# Mutations at the interface between a nanobody and a Fic-like C-terminal domain protein

The starting design is a nanobody that sits against a largely helical surface of its target, the Filamentation induced by cAMP protein Fic-like C-terminal domain-containing protein from Tissierellales. All structures and binding outcomes here are computed, and none comes from an experiment.

Target sequence: MIAKSSEHDGEHDGEHDEIQDITAKLLKFCKEPKTRVEIQEFLEIKSRSYLSQKILRPLIKGELLKLTIPDKPTSKNQKYYSNR

Starting nanobody: QVQLQESGGGLVQAGGSLRLSCAASGRTSSINFMGWFRKAPGKEREFVAAISRRKGKIYYADSVKGRFAFSRDNAKNTVYLQMNSLKPEDTAVYYCVAISVSYDSSSDFELTVYWGQGTQVTVSS

A model of the two together, with the target as the first chain:
């Protein structure tokens, strides 16, 4: 317990660790389609804009994450998935 | 800036084994995720296995868990996928993927996804 708190004193190091793990966690979570709200709750990310611009868009552009309704990107029924 | 080269694919009978390799080159120090996806005929590309760089945690798709083993050699910037007890359903083109994370001076970050060319695995019955 005490050793864990000393290893996380640096905010910069902790930030890097979380980002390095986010993609693997997200891809496994989205093996079944998930809504943006479900993803936000799972990753504990409050900002819709941050999630969309910094995480979802690069993964979709890179074809690691896909849309259930790709021809209507702003659909209220949109979901995101990595497996089908 | 990152190049990925897969190898080790081929034709194998059901129940057999293959070992895939993926060598990364270029700016490999920024890679925080490496993994394998596969594309079977008539199906969309699906996740197979991945490792997070920092924690070394390995993730598997349920369909391959217990049969496939992911490993890495950091000195060679190479990841491996040992595939055992192969089934005809494992027939696919297997792709290596890497995600690099670069940070700018404002503590912001950018993710970039890199794919290999793929290696064919064919499992005959």

Numbering runs sequentially along each chain rather than by an antibody scheme. Nanobody CDR3 covers target I19, Y50, K54 and P58 and, with framework residues F37 and W115, surrounds target L64. CDR1 rests on target Q20, A24 and L27, while CDR2 forms salt bridges with target D17 and D21. Each design mutates the nanobody and is compared with the parent sequence, the best design up to that point.

## K55R

K55R in CDR2 leaves the prediction about level and is not kept. Arginine preserves the salt bridge to target D21 while its packing moves from D21 to E18, so either cation seems to serve.

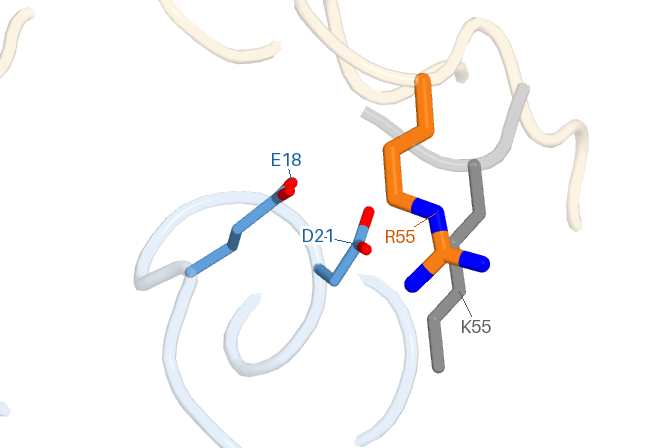
K55R beside target E18 and D21, with the old side chain gray, the new one orange and target residues blue. Each close-up shows one of several predicted models, with close polar atoms joined by dashes; only those that persist from model to model count as bonds in the text.

## N32G

N32G in CDR1 is predicted to stabilize the complex and enters the parent sequence. Asparagine lies against target Q20, whereas glycine hardly reaches it. Removing the side chain may relieve crowding or let the loop adopt a more favorable backbone shape.

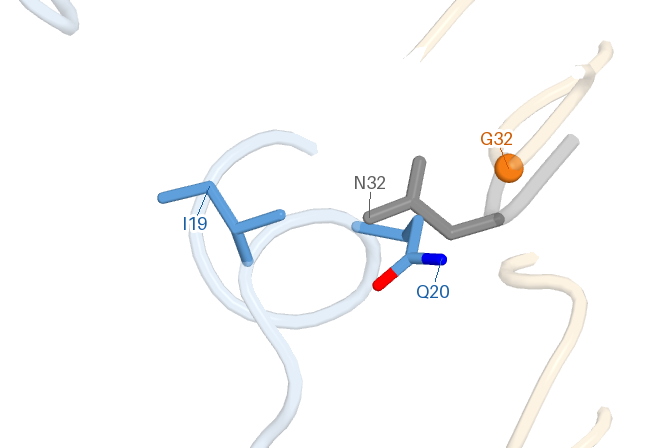
N32G with target I19 and Q20.

## S52R+L111G

With S52R+L111G, the modelled interface deteriorates sharply, and the pair is dropped. In the parent, CDR2 S52 hydrogen-bonds to target D21 and CDR3 L111 contacts target I19 and P58; the mutant cannot be placed reliably. Crowding by arginine, loss of leucine's hydrophobic surface, or both could be responsible.

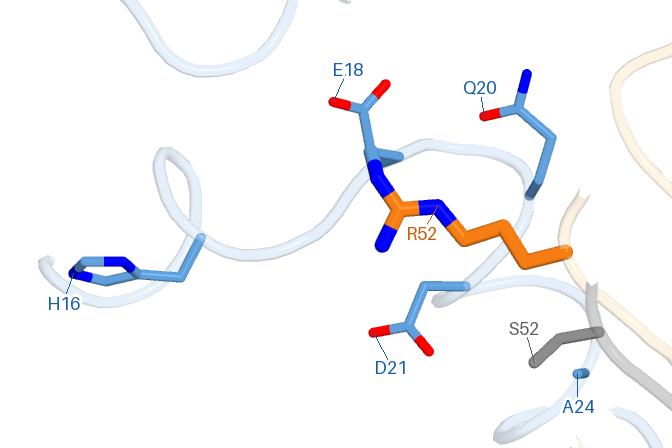
S52R near target Q20, D21 and A24.

## S100A+V101L

The CDR3 pair S100A+V101L comes out behind in the prediction and is discarded. Position 100 has no stable target contact with either residue. Leucine at 101 keeps target I19 but trades Q20 for H16, which may be a poorer fit, although neither mutation is isolated.

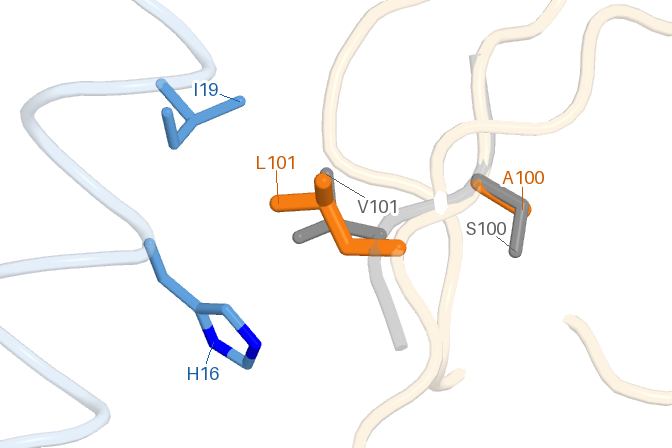
S100A+V101L with target H16 and I19, the parent superposed on the new pose.

## V113M

V113M in CDR3 is predicted to destabilize the complex and is not retained. Methionine keeps valine's contacts with target G62 and L64 and extends to P58 and L59. The added contacts do not explain the setback; a long, flexible side chain may cost more to hold in place.

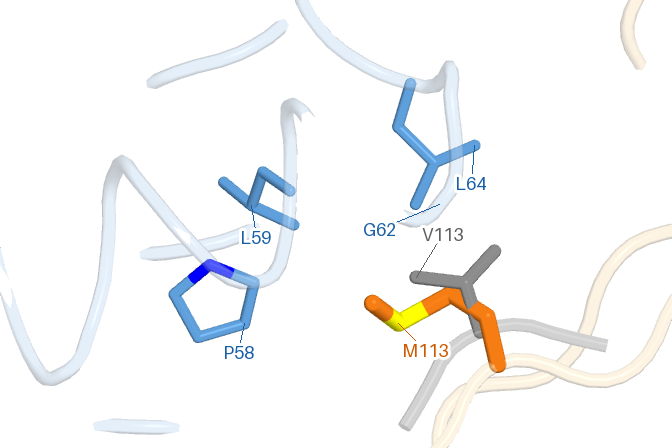
V113M among target P58, L59, G62 and L64.

## R54Q

The prediction hardly moves with R54Q in CDR2, so the parent stands. Arginine forms a salt bridge with target E18 in this parent, while glutamine only grazes target D17. That ion pair apparently contributes little.

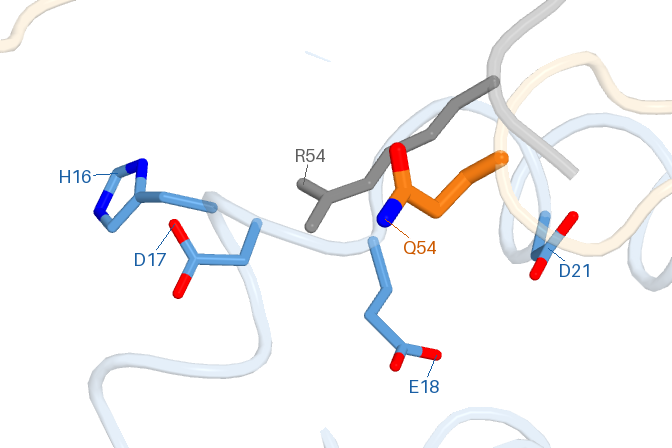
R54Q near target D17, E18 and D21.

## D108E+F109H

D108E+F109H in CDR3 makes the modelled interface deteriorate and is set aside. Glutamate still touches target K54 but loses aspartate's salt bridge, and histidine keeps phenylalanine's contacts with target I19, Y50 and K54. The cost could lie in the missing ion pair or in a more polar ring against a hydrophobic patch.

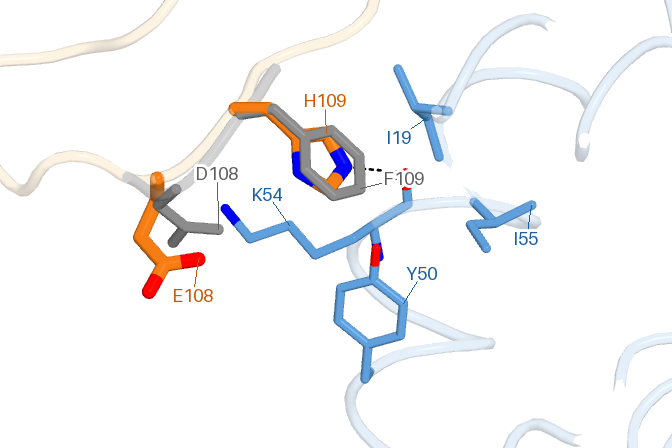
D108E+F109H with target I19, Y50, K54 and I55.

## Y59R

Y59R in CDR2 comes out ahead in the prediction and is carried forward. Tyrosine spans target A24, K25 and K28, whereas arginine contacts only K28, despite their like charges. The pose shifts, letting the nanobody's S30 backbone hydrogen-bond to target Q20 and its R54 pair with target D21. The benefit probably comes from this repositioning.

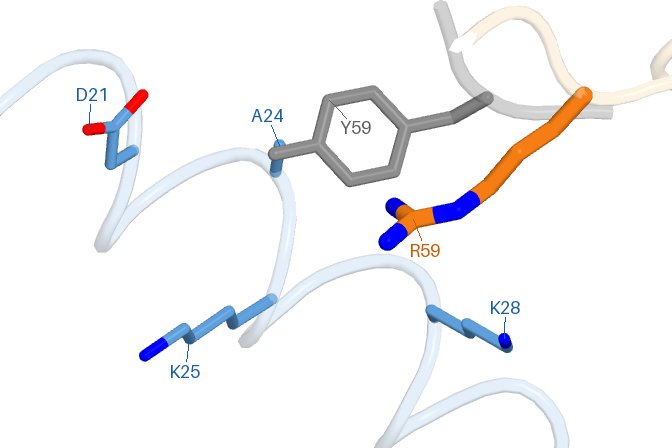
Y59R alongside target A24, K25 and K28.

## S52T+S107G

The modelled interface improves with S52T+S107G, and both mutations join the parent sequence. CDR2 position 52 only brushes target A24 before and after, and CDR3 position 107 has no persistent contact. As the pose shifts, nanobody L111 gains target T23, while nanobody R54 and Y103 lose contacts with target D17 and H16, respectively. An effect on loop shape is plausible, but neither mutation can be credited alone.

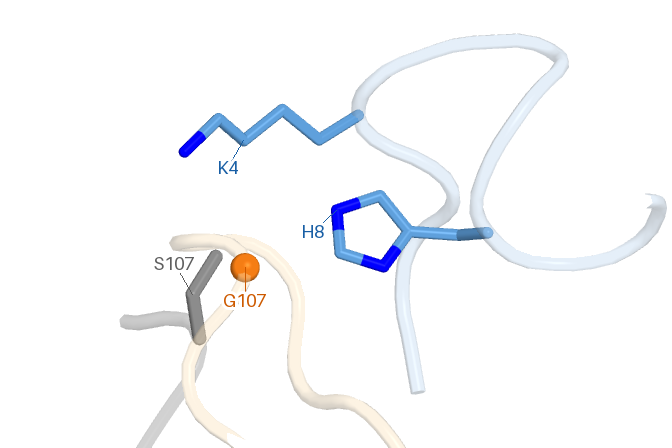
S107G with target K4 and H8.

## R59Y

The CDR2 reversion R59Y is predicted to destabilize the complex substantially, so arginine stays. Tyrosine again covers target A24 and K25 as well as K28, but the pose moves and the backbones of nanobody S30 and F33 lose their hydrogen bonds to target Q20. This suggests that the seating allowed by arginine outweighs tyrosine's broader packing.

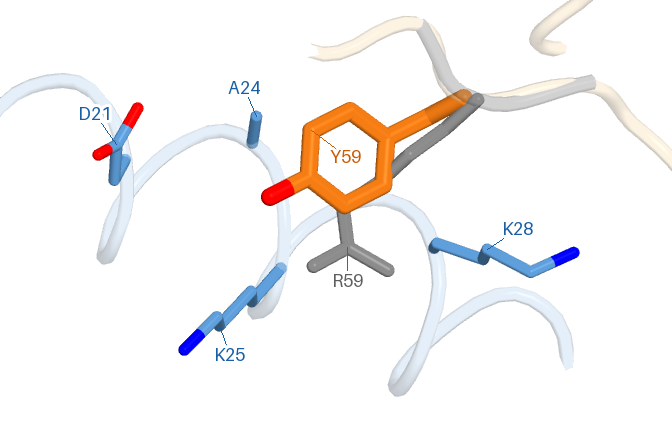
R59Y with target A24, K25 and K28, the parent overlaid on the new pose.

## K57R

K57R in CDR2 is essentially neutral in the prediction and is not adopted. Neither side chain engages the target steadily, and the charge is unchanged.

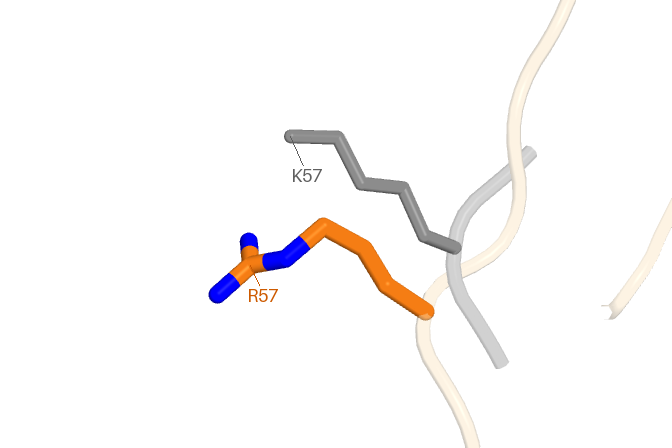
K57R, with no target residue near enough to draw.

## K55R

On the current parent sequence, K55R leaves the modelled interface much as it is, and lysine remains. This CDR2 lysine now lacks a steady partner, and arginine only skims target E15.

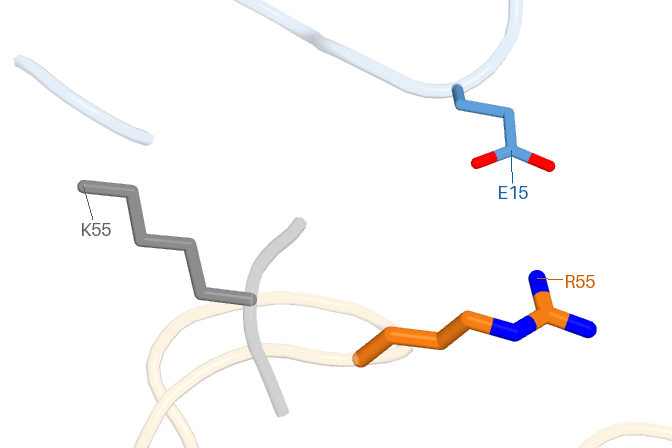
K55R near target E15, the parent superposed on the new pose.

## K57R+V101I

K57R+V101I comes out behind in the prediction and is dropped. CDR2 position 57 stays unengaged, and CDR3 isoleucine touches target I19 and Q20 as valine does. However, the pose shifts and the backbone hydrogen bonds from nanobody S30, F33 and I99 to target Q20 disappear.

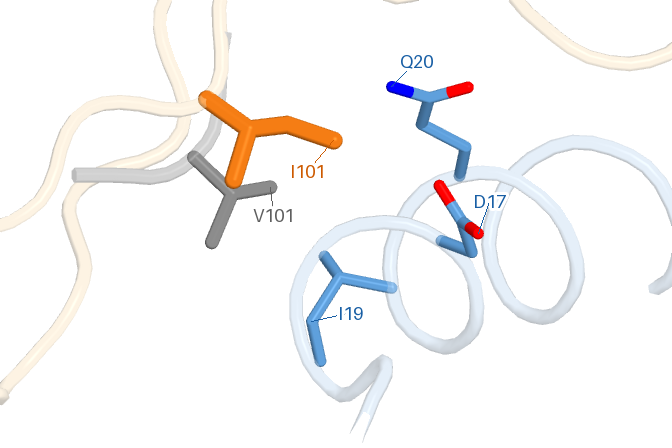
V101I with target D17, I19 and Q20.

## V101I

V101I alone is predicted to destabilize the complex, so valine is kept. Packing against target I19 and Q20 persists, but the same hydrogen bonds to Q20 are lost, and a new one from nanobody Y103 to the target H16 backbone does not compensate. The setback thus needs no help from K57R; the extra carbon may crowd Q20 away from its partners.

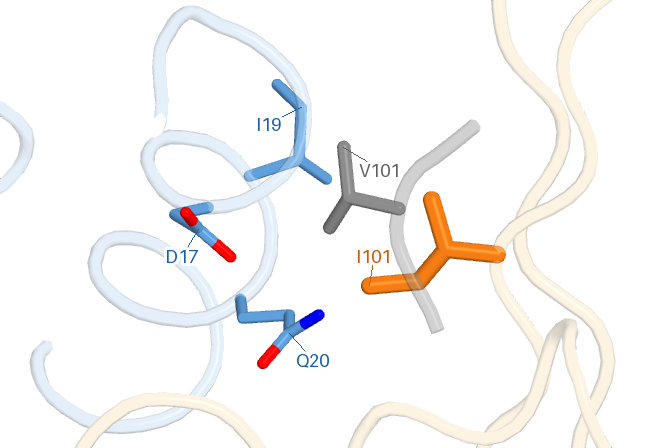
V101I beside target D17, I19 and Q20.

## R54N

R54N in CDR2 roughly ties with the parent in the prediction and is not carried forward. Asparagine gives up the salt bridge to target D21 for glancing contact with G14 and E15. As with glutamine, the charge here appears dispensable.

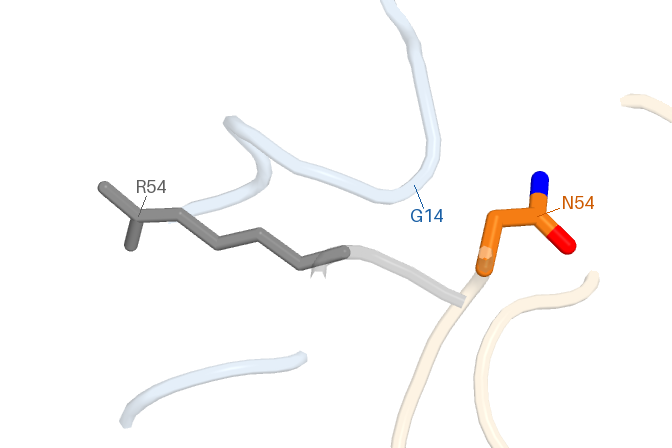
R54N near target G14, the parent overlaid on the new pose.

## L111F

With L111F in CDR3, the modelled interface deteriorates greatly, and leucine stays. Leucine fits against target T23, P58 and L59; phenylalanine keeps P58 but otherwise turns to I19 and I55. The pose shifts and nanobody S30, F33 and I99 lose their backbone bonds to target Q20, suggesting that the rigid ring is too bulky for leucine's site.

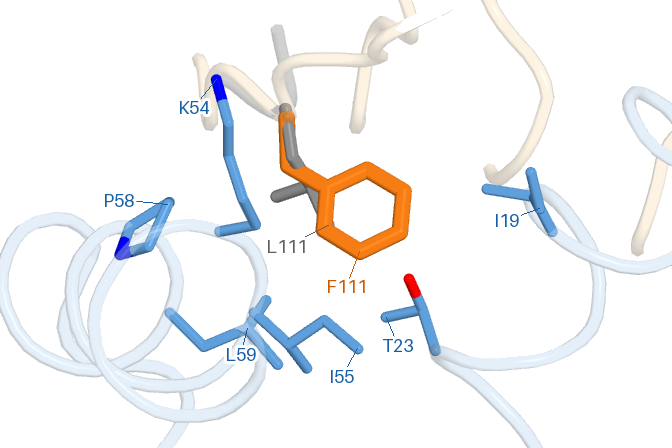
L111F among target I19, T23, I55, P58 and L59.

## S30N

S30N in CDR1 makes no appreciable difference to the prediction and is not kept. Both residues hydrogen-bond to target Q20 through their backbone, which probably explains the tolerance.

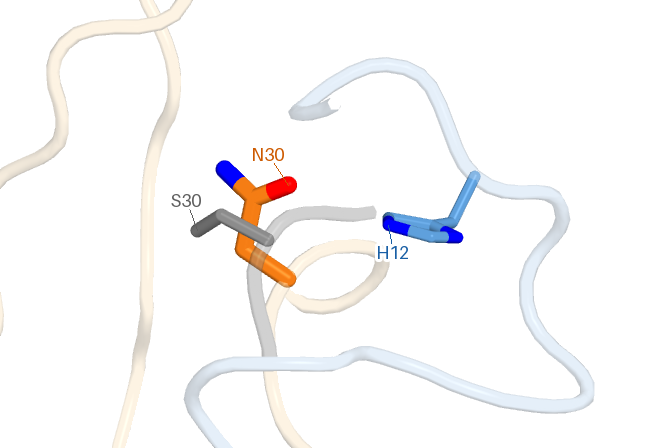
S30N with target H12.

## K55R+K57R

The CDR2 pair K55R+K57R comes out about even in the prediction, leaving the parent unchanged. Neither position holds a lasting target contact as lysine or arginine, in keeping with the neutral single mutations.

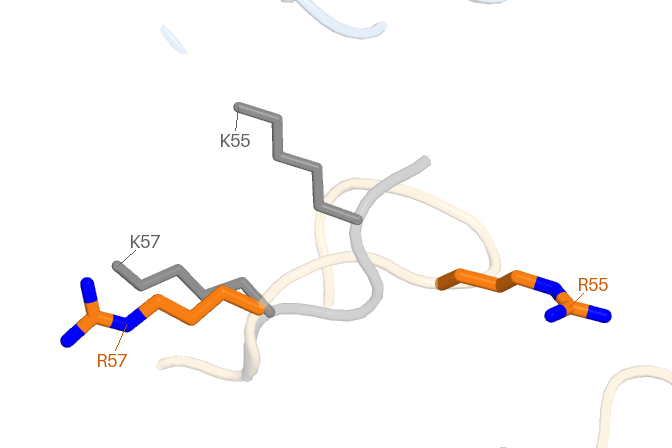
K55R+K57R with the parent superposed on the new pose and no target residue close enough to draw.

## N32G+S52T+Y59R+S107G

The best design carries N32G+S52T+Y59R+S107G. It comes out far ahead of the starting nanobody in the prediction, with a confidently modelled interface.

Final nanobody: QVQLQESGGGLVQAGGSLRLSCAASGRTSSIGFMGWFRKAPGKEREFVAAITRRKGKIRYADSVKGRFAFSRDNAKNTVYLQMNSLKPEDTAVYYCVAISVSYDSSGDFELTVYWGQGTQVTVSS

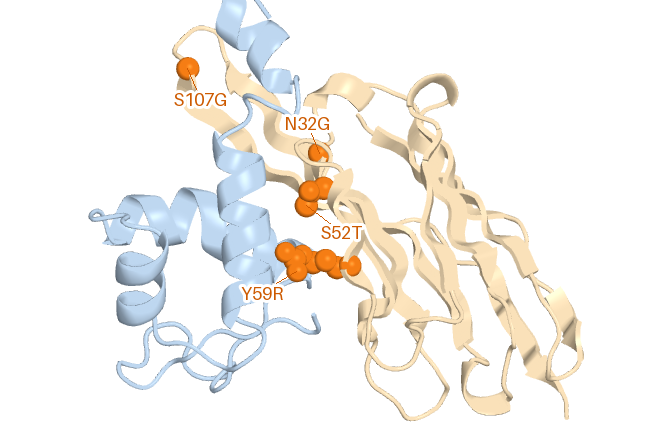
The whole final complex, target pale blue and nanobody pale orange, with side chains that differ from the start as orange spheres.

## What the predictions favor against this target

The predictions favor a closely fitted hydrophobic CDR3 surface: a small V101 on target I19 and Q20, an aliphatic L111 on target T23, P58 and L59, and a compact V113 that joins nanobody F37, V97, I99 and W115 around target L64. Aromatic F109 against target I19 and Y50, with D108 paired to target K54, is preferred to the histidine and glutamate combination. Framework E44 and R45 form salt bridges with target K66 and E63, though no mutation tests them.

The favored pose also offers target Q20 the backbones of nanobody S30, F33 and I99. The best design has glycine at 32, arginine rather than tyrosine at 59, and threonine at 52 together with glycine at 107, all of which seem to act through fit more than through direct contact. Nanobody positions 30, 54, 55 and 57 tolerate the polar or charged replacements tried, without predicted gain.

The main thing to avoid is added bulk at nanobody positions 101, 111 and 113. Larger side chains there come out behind in the prediction even when they touch more of the target, and every design that loses the backbone hydrogen bonds to target Q20 does too.